# Exploring mutations in a minibinder for RPAC2

The target is DNA-directed RNA polymerases I and III subunit RPAC2, from Endopterygota.

Target sequence: MGALTELAGDEKNGDGSRTFVFNNEGHTLGNALKTIIARYPEVDFCGYTIPHPTEQKLHFRIQSHRERAIDLLKRGLEDLEALCDHTMNTFETEMNSFNATAVGSN

Starting binder sequence: QSLLEFVRNSFLRMLDEEFSKASEEEKEIWEFAFRLVSKLFAELFVKYGGSPEEAEELEKELLEAVEKKANQ

In silico complex, binder last:
Amino acid sequence: MGALTELAGDEKNGDGSRTFVFNNEGHTLGNALKTIIARYPEVDFCGYTIPHPTEQKLHFRIQSHRERAIDLLKRGLEDLEALCDHTMNTFETEMNSFNATAVGSN
Amino acid sequence: QSLLEFVRNSFLRMLDEEFSKASEEEKEIWEFAFRLVSKLFAELFVKYGGSPEEAEELEKELLEAVEKKANQ
Repeated sequence: MGALTELAGDEKNGDGSRTFVFNNEGHTLGNALKTIIARYPEVDFCGYTIPHPTEQKLHFRIQSHRERAIDLLKRGLEDLEALCDHTMNTFETEMNSFNATAVGSN
Repeated sequence: QSLLEFVRNSFLRMLDEEFSKASEEEKEIWEFAFRLVSKLFAELFVKYGGSPEEAEELEKELLEAVEKKANQ
């Protein structure tokens, strides 16, 4: 995942509203993360743009009056990671069974 | 069944299962998840004795499968 920064000037509006910039990310991350974060009850607005597609930068906006935007972003990324971890755990279980059968240890 | 065939088939099965259960909105989340997981499957393939050269081709193949599934 690319470097993450914040747009300058957002500080004046409190820490519940921020735009984050992800480098080397596009619509795939933007859509997934927006879908996850927009469902949180603390979120007033969540959306993204790719203002300069040739630069491969994703501008991701979160607005909340109840929580820090960075904490909501962190929670969204952790939830996305959990889906991936579930899939990998399923695979590793099957791999262990395959490996045991393939080497004849049963 | 070879290690390569096992990893490929396991990935493709899980991909089909999750996309079959997902709502249209959830499919966007799973597309991202499986793109990331395709890299991790290739890394596990090497961990369990697969060749790095085959792992590169496997990762490419799995990513193409995710893109095809997402466009259905």

Nothing here is measured experimentally; all structures and binding effects are computational predictions.

## Round 1: I29W

What is the expected binding outcome of I29W? Probably diminished binding. Ile29, on the binder's second helix, rests against the target's Thr35 and Ile36. With tryptophan there, the binder cannot be placed reliably on the target. The double ring may be too bulky for a spot that accommodates isoleucine. The starting design remains the parent sequence, on which the next mutation is made.

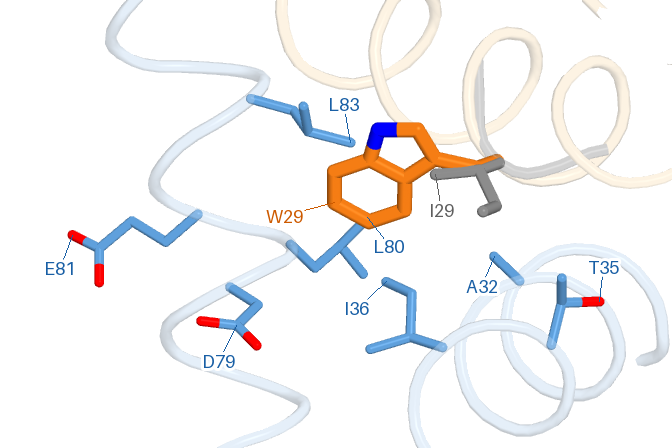
I29W laid onto the parent's pose, with the old side chain gray, the new one orange and target residues, including Thr35 and Ile36, blue. The close-ups each come from a single predicted structure, whose polar contacts are dashed; only those that persist from model to model count as bonds in the text.

## Round 2: F6I

Is the binder weaker or stronger with F6I? Weaker, by prediction. Phe6, on the binder's first helix, lies across the target's Glu94, Met95 and Phe98. The variant yields no dependable structure of the complex, but a shorter side chain that branches near the backbone may span this patch poorly. Phe6 stays.

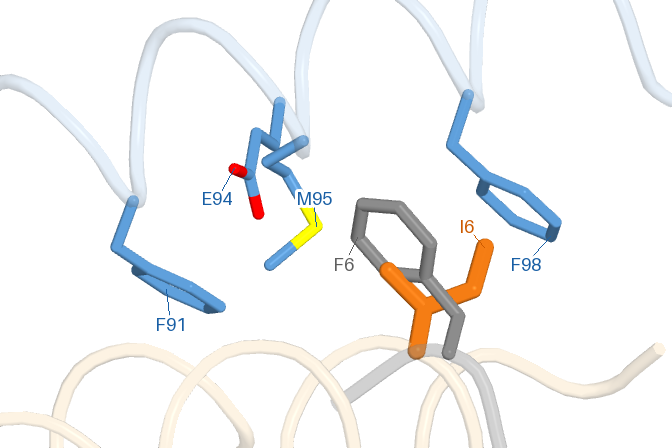
F6I beside the target's Phe91, Glu94, Met95 and Phe98.

## Round 3: F6Y

Is it true that F6Y would impair recognition of the target? Yes, recognition is predicted to suffer. Tyrosine keeps the ring that meets the target's Glu94, Met95 and Phe98, but adds a hydroxyl at its rigid tip. That group may be awkward to accommodate, although the variant's placement is too uncertain to tell. The mutation is dropped.

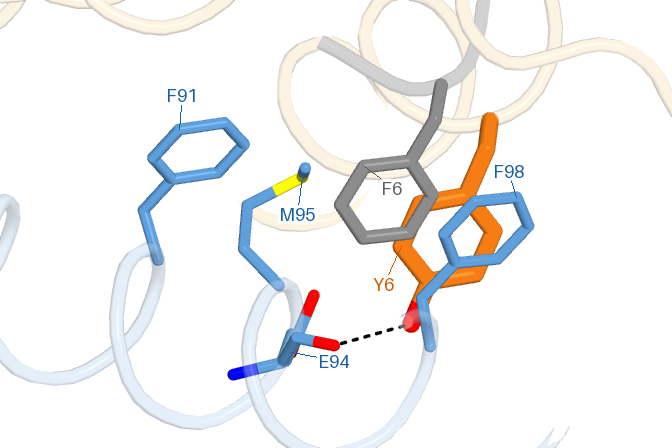
F6Y with target residues Phe91, Glu94, Met95 and Phe98.

## Round 4: S2F

What should we expect of binding with S2F? It probably weakens. Ser2 sits in a loop at the start of the binder and only grazes the target's Phe98. A hydrophobic ring could in principle enlarge that contact, but no trustworthy bound arrangement emerges, and the contacts leave the decline unexplained. Ser2 is retained.

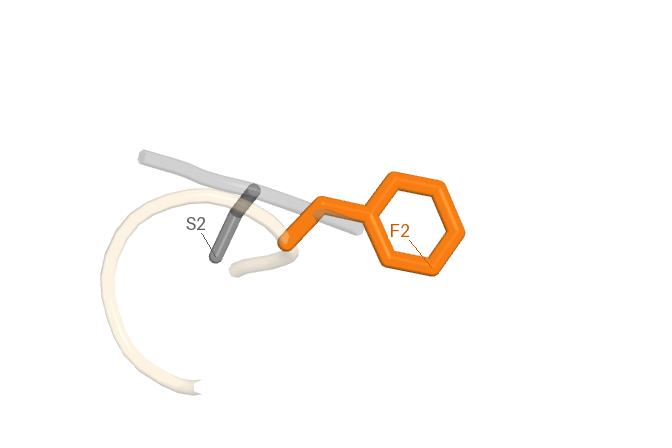
S2F, with no target residue near enough to be drawn.

## Round 5: S2Y

Does S2Y make a weaker or a stronger binder? The prediction is weaker. Tyrosine offers a more polar ring at the same loop position, yet the binder's placement is again uncertain. Neither aromatic residue improves on serine and its glancing contact with the target's Phe98, so the parent sequence stands.

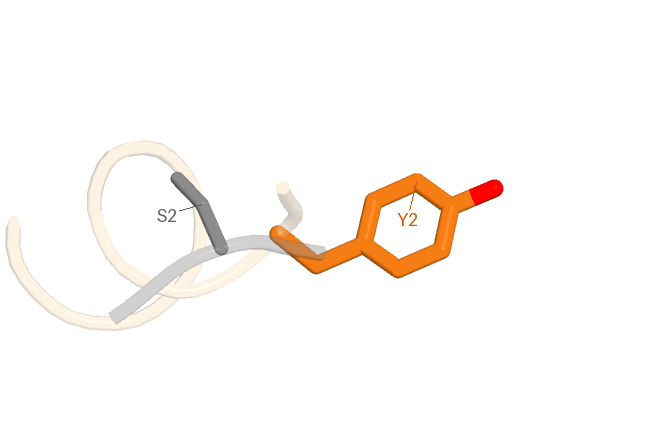
S2Y, with no target residue within drawing distance.

## Round 6: F32I and F41K

Would F32I with F41K impair recognition? Yes, in the computed comparison. Both sites are on the binder's second helix, where Phe32 nestles among the target's Thr28, Leu29, Ala32 and Leu80, and binder Phe41 meets the target's Met88 and Phe91. The variant has no clear docking position. Shrinking one side chain and bringing a charge to a hydrophobic patch could each be costly, but their effects cannot be separated here. Neither is kept.

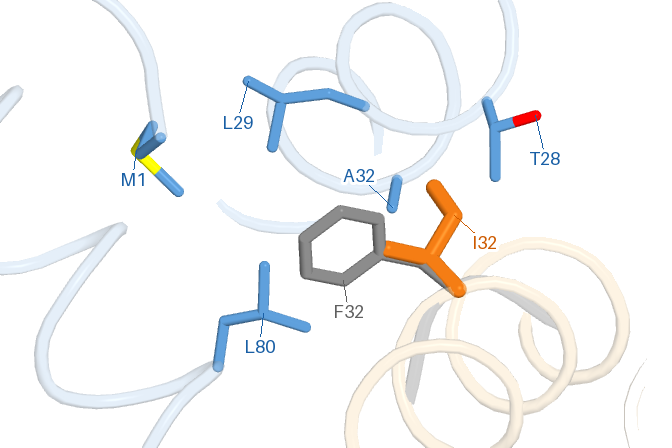
F32I laid onto the parent's pose, near the target's Thr28, Leu29, Ala32 and Leu80.

## Round 7: S10K

How is S10K expected to affect binding? It probably reduces it. Ser10, on the binder's first helix, fits against the target's Phe91 and hydrogen-bonds to its Glu94. Lysine might seem a natural partner for glutamate, but the variant gives no reliable complex. A plausible reading is that a short hydroxyl side chain fits where a long charged one does not. Ser10 remains.

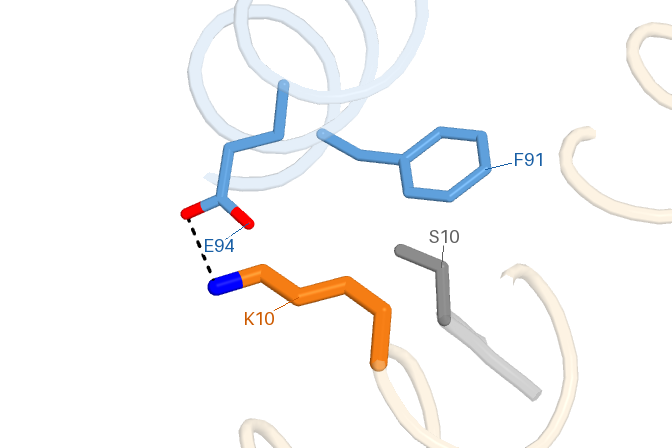
S10K next to the target's Phe91 and Glu94.

## Round 8: L44S

Weaker or stronger: the binder with L44S? Far stronger, according to the prediction. Leu44, on the binder's second helix, touches the target's Met88, Phe91 and Glu92. Serine keeps only the Phe91 contact, while elsewhere the binder's Glu26 comes to rest on the target's Arg39.

Less packing can therefore accompany a better design. One inference is that a polar side chain is a better neighbour for the charged target Glu92 than leucine, which may shield it from water without offering a bond in return. L44S enters the parent sequence.

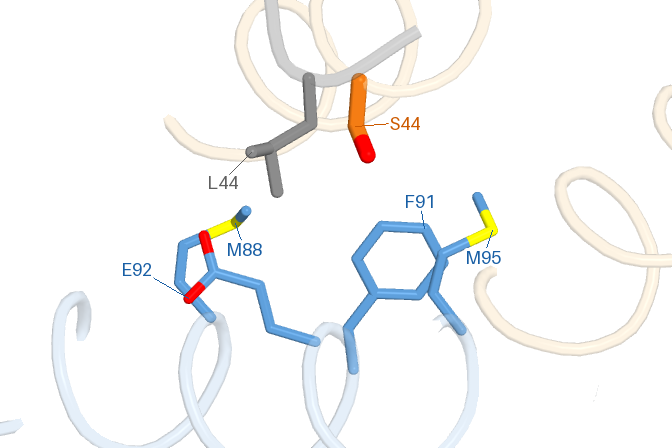
L44S among the target's Met88, Phe91, Glu92 and Met95.

## Round 9: V37N

Is V37N going to impair recognition? The prediction says yes. Val37, midway along the binder's second helix, sits against the target's Cys84, Thr87 and Met88. Asparagine keeps Met88 and hydrogen-bonds to Thr87 but loses Cys84, and binder Glu26 stops packing against target Arg39. The new bond probably does not repay the cost of putting an amide on this largely nonpolar surface. Val37 stays.

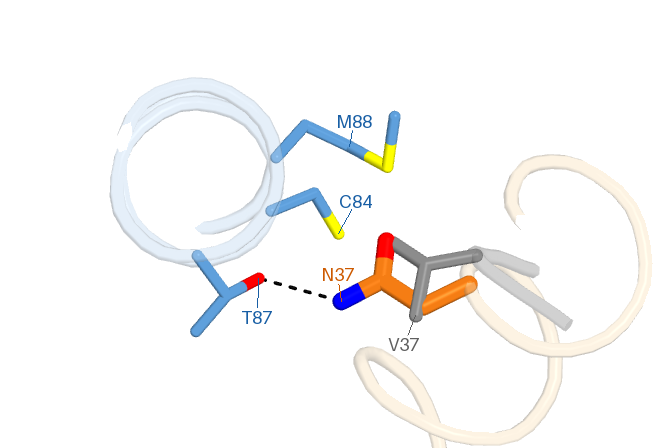
V37N facing the target's Cys84, Thr87 and Met88.

## Round 10: L36R

What binding outcome is expected from L36R? Probably improved binding. At this second-helix position, arginine touches the target's Cys84 just as leucine does, and the binder's Glu28 gains a hydrogen bond to the target's Thr35. Arginine's long stem may preserve the packing while its charged tip reaches water, though the contacts do not establish the cause. L36R joins L44S in the parent sequence.

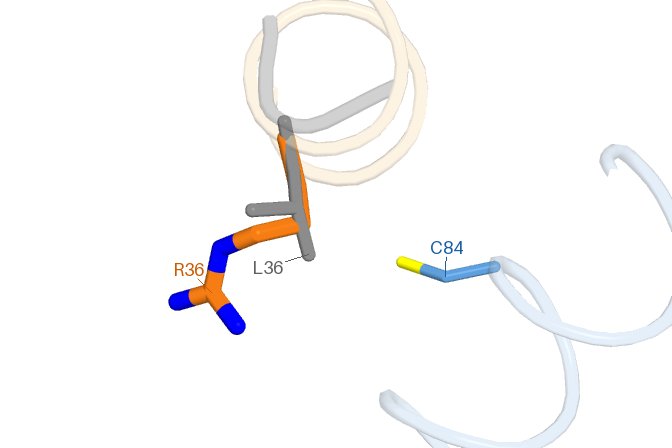
L36R beside the target's Cys84.

## Round 11: L40I

Does binding grow weaker or stronger with L40I? It is predicted to be far weaker. Both isomers reach the target's Met88 from the binder's second helix. In the variant, binder Ile29 gains a contact with target Ala32, while binder Arg36 loses target Cys84. These shifts hardly explain so large a drop. Isoleucine's branch near the backbone may suit the helix or the local fit less well. Leu40 is kept.

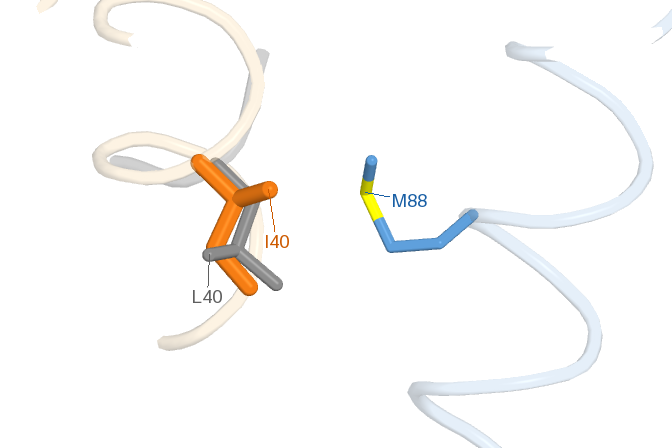
L40I against the target's Met88.

## Round 12: F32V

Is it true that F32V would hinder recognition? Yes, as modelled. Valine reaches the same target residues as the binder's Phe32, namely Thr28, Leu29, Ala32 and Leu80, but probably fills the space between them less completely. The salt bridge from binder Glu26 to target Arg39 also disappears. The result is consistent with round 6, where this ring is also replaced by something smaller, and Phe32 remains.

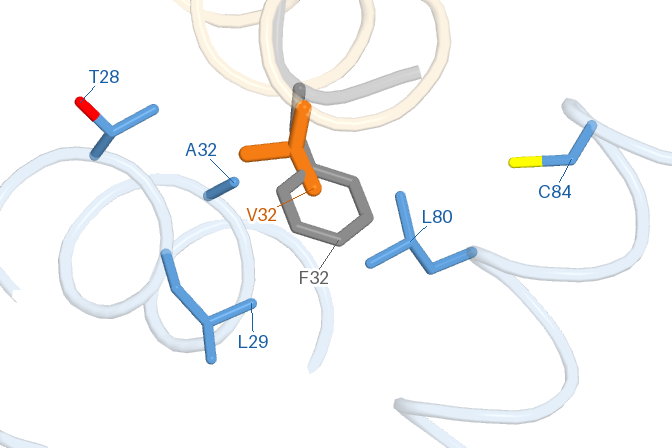
F32V amid the target's Thr28, Leu29, Ala32, Leu80 and Cys84.

## Round 13: E25G and S44M

What is expected when E25G and S44M come together? Probably greatly diminished binding. On the binder's second helix, Glu25 forms a salt bridge with the target's Arg39, whereas glycine scarcely reaches that residue or target Thr35. The binder's Ser44 by now hydrogen-bonds to target Glu92; methionine touches Glu92 and neighbouring Phe91 without that bond. Each mutation removes a polar interaction, and glycine may also loosen the helix, so neither can be singled out. Both are discarded.

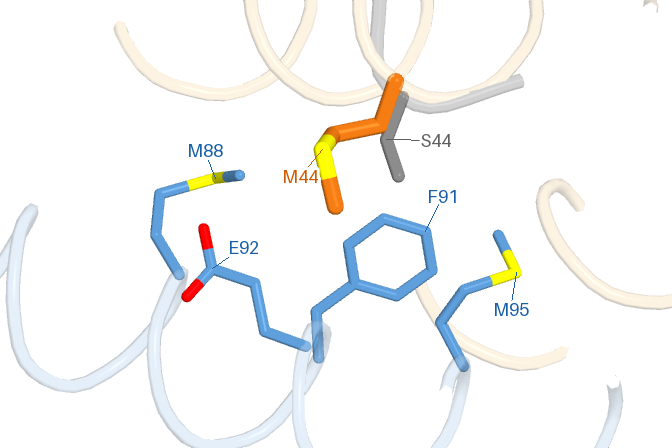
S44M with the target's Met88, Phe91, Glu92 and Met95.

## Round 14: E28L and A33V

Is a binder carrying E28L and A33V weaker or stronger? Stronger, by prediction. Both mutations lie on the second helix. Binder Leu28 keeps glutamate's contact with the target's Asn31 but gives up the hydrogen bond to its Thr35. Binder Ala33 only brushes the target's Cys84, whereas valine settles against both Cys84 and Leu83. Filling that gap is a plausible benefit, but neither mutation is tested alone, so the credit belongs to the pair. Both enter the parent sequence.

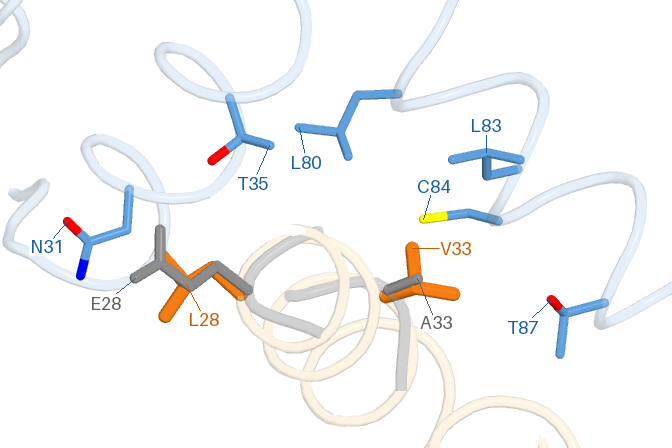
E28L and A33V with target residues including Asn31, Thr35, Leu83 and Cys84.

## Round 15: S23D and R35H

Would S23D with R35H impair recognition? No, predicted recognition holds about steady. In a binder loop, Asp23 turns serine's faint contact with the target's Arg39 into a salt bridge. Binder Arg35 merely skims target Thr28, and histidine there finds no lasting partner. Binder Glu25 also loses its packing against target Thr35. Another acid may add little when the binder's Glu25 and Glu26 already engage the same arginine. The parent sequence is unchanged.

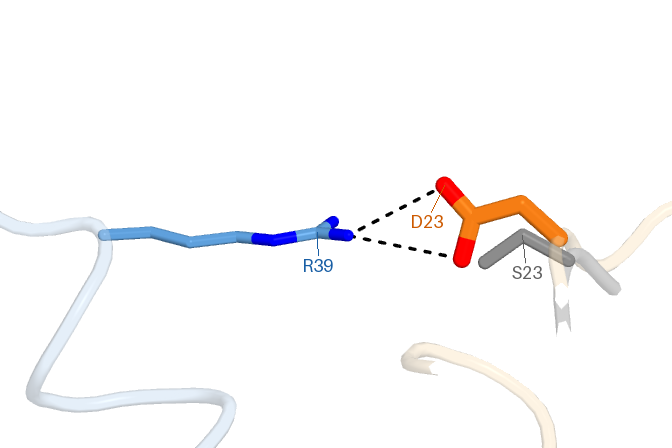
S23D near the target's Arg39.

## Round 16: F6K

What is the expected effect of F6K on binding? Probably little change. Lysine lies along the target's Glu94, Met95 and Phe98 as phenylalanine does, and adds a salt bridge to Glu94. Binder Val7 gains target Met95, and the binder's Lys47 and Tyr48 form polar links to target Glu92, but binder Leu3 loses target Met95 and Phe98.

These gains and losses may cancel. Lysine's flexible stem could follow the surface better than isoleucine or tyrosine, though those are tested in a different parent sequence. Phe6 is retained.

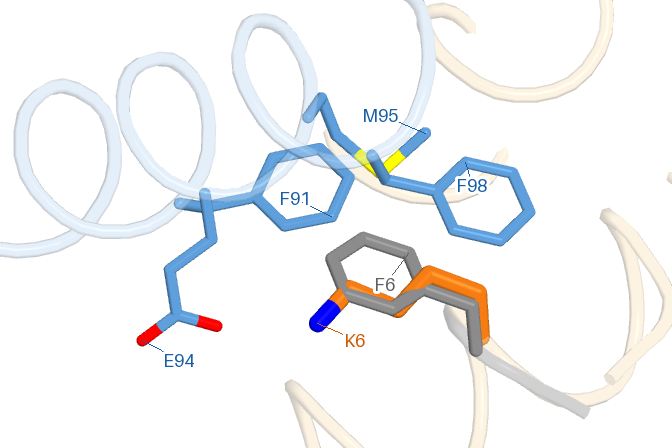
F6K alongside the target's Phe91, Glu94, Met95 and Phe98.

## Round 17: M14F and L28N

Weaker or stronger: the binder with M14F and L28N? Neither, as predicted binding is about the same. On the binder's first helix, Phe14 keeps methionine's contacts with the target's Thr90 and Phe91 and also reaches Glu94. Binder Asn28 touches target Asn31 as leucine does. However, binder Ser10 loses its hydrogen bond to target Glu94, and binder Phe34 parts from target Thr87, so the pair appears to trade one set of contacts for another. Neither is carried forward.

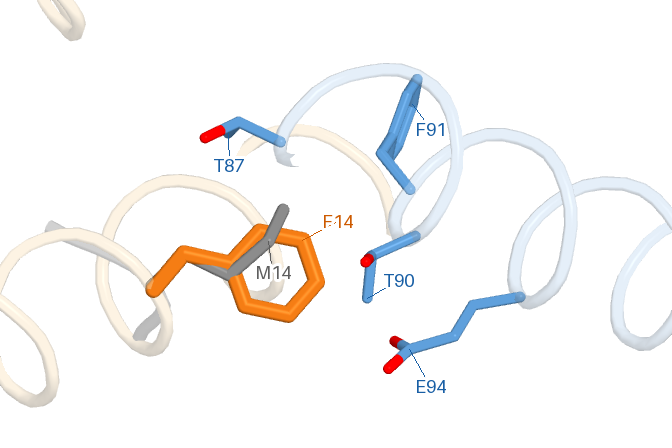
M14F near the target's Thr87, Thr90, Phe91 and Glu94.

## Round 18: S44K

Is it true that S44K would impair recognition? No, recognition is expected to stay roughly level. Lysine keeps the contact with the target's Phe91 and replaces serine's hydrogen bond to Glu92 with a salt bridge. Binder Tyr48 switches its hydrogen bond from target Asn96 to Glu92, and binder Leu3 loses target Phe98. Since a long polar side chain does about as well as a short one, polarity probably matters more than size here. Ser44 stays.

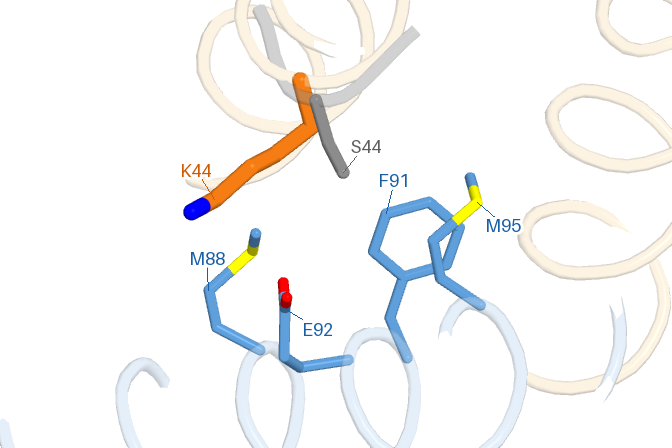
S44K among the target's Met88, Phe91, Glu92 and Met95.

## Round 19: E26W

How is binding expected to respond to E26W? It probably declines. Glu26, early in the binder's second helix, both leans on the target's Arg39 and forms a salt bridge with it. Tryptophan contacts the target's Leu83 instead, which apparently does not make up for losing the charge pair. The mutation is set aside.

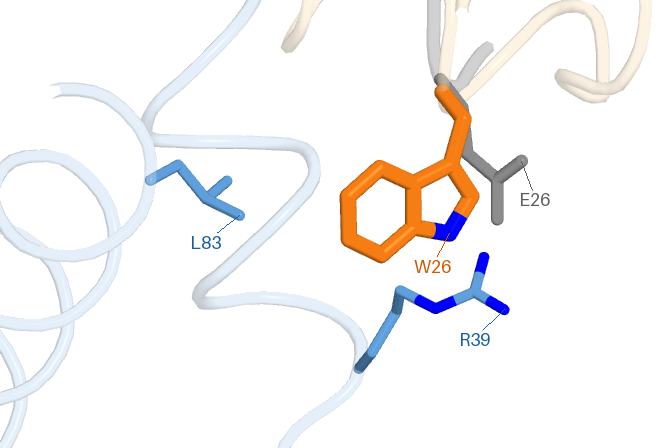
E26W with the target's Arg39 and Leu83.

## The resulting design

The best design overall comes from round 14 and carries E28L, A33V, L36R and L44S. Its predicted binding is far better than that of the starting binder, and its interface is modelled with confidence.

Final binder sequence: QSLLEFVRNSFLRMLDEEFSKASEEEKLIWEFVFRRVSKLFAESFVKYGGSPEEAEELEKELLEAVEKKANQ

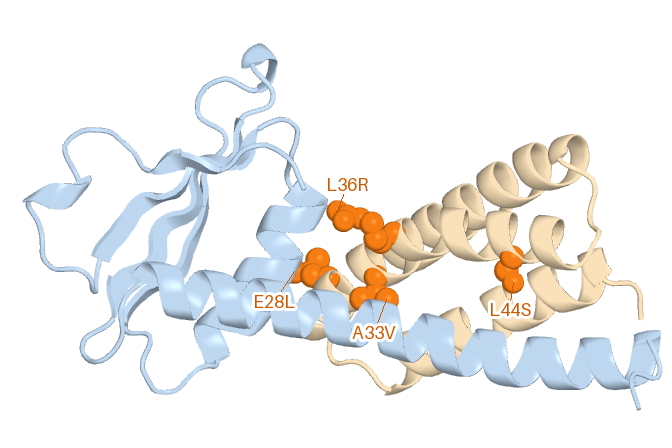
The whole final complex, with the target pale blue, the binder pale orange and the side chains changed by E28L, A33V, L36R and L44S as orange spheres.

## What this target wants from a binder

The predictions favor two helices that lay hydrophobic side chains along the target helix running from Leu80 to Phe98. On the binder's second helix, Trp30, Val33, Phe34, Val37, Leu40 and Phe41 cover the stretch from target Leu83 to Phe91. The binder's Ile29 meets target Thr35 and Ile36, while its Phe32 supplies a full ring between target Thr28, Leu29, Ala32 and Leu80. From the first helix, binder Leu3, Phe6, Val7 and Met14 cover the region around target Phe91, Met95 and Phe98, with lysine a tolerated alternative at position 6.

Around this core, the predictions favor polar partners for the target's polar residues. Acids at binder positions 25 and 26 pair with target Arg39, binder Ser10 and Arg13 engage target Glu94, and binder Tyr48 hydrogen-bonds to target Asn96. Serine or lysine suits binder position 44 beside target Glu92, and arginine is preferred to leucine at binder position 36.

In the binder, the predictions argue against tryptophan at 26 or 29, aromatic rings at 2, isoleucine or tyrosine at 6, lysine at 10, a smaller side chain at 32, asparagine at 37 and leucine at 44. They also favor keeping leucine at 40, where even its isomer isoleucine carries a large predicted cost.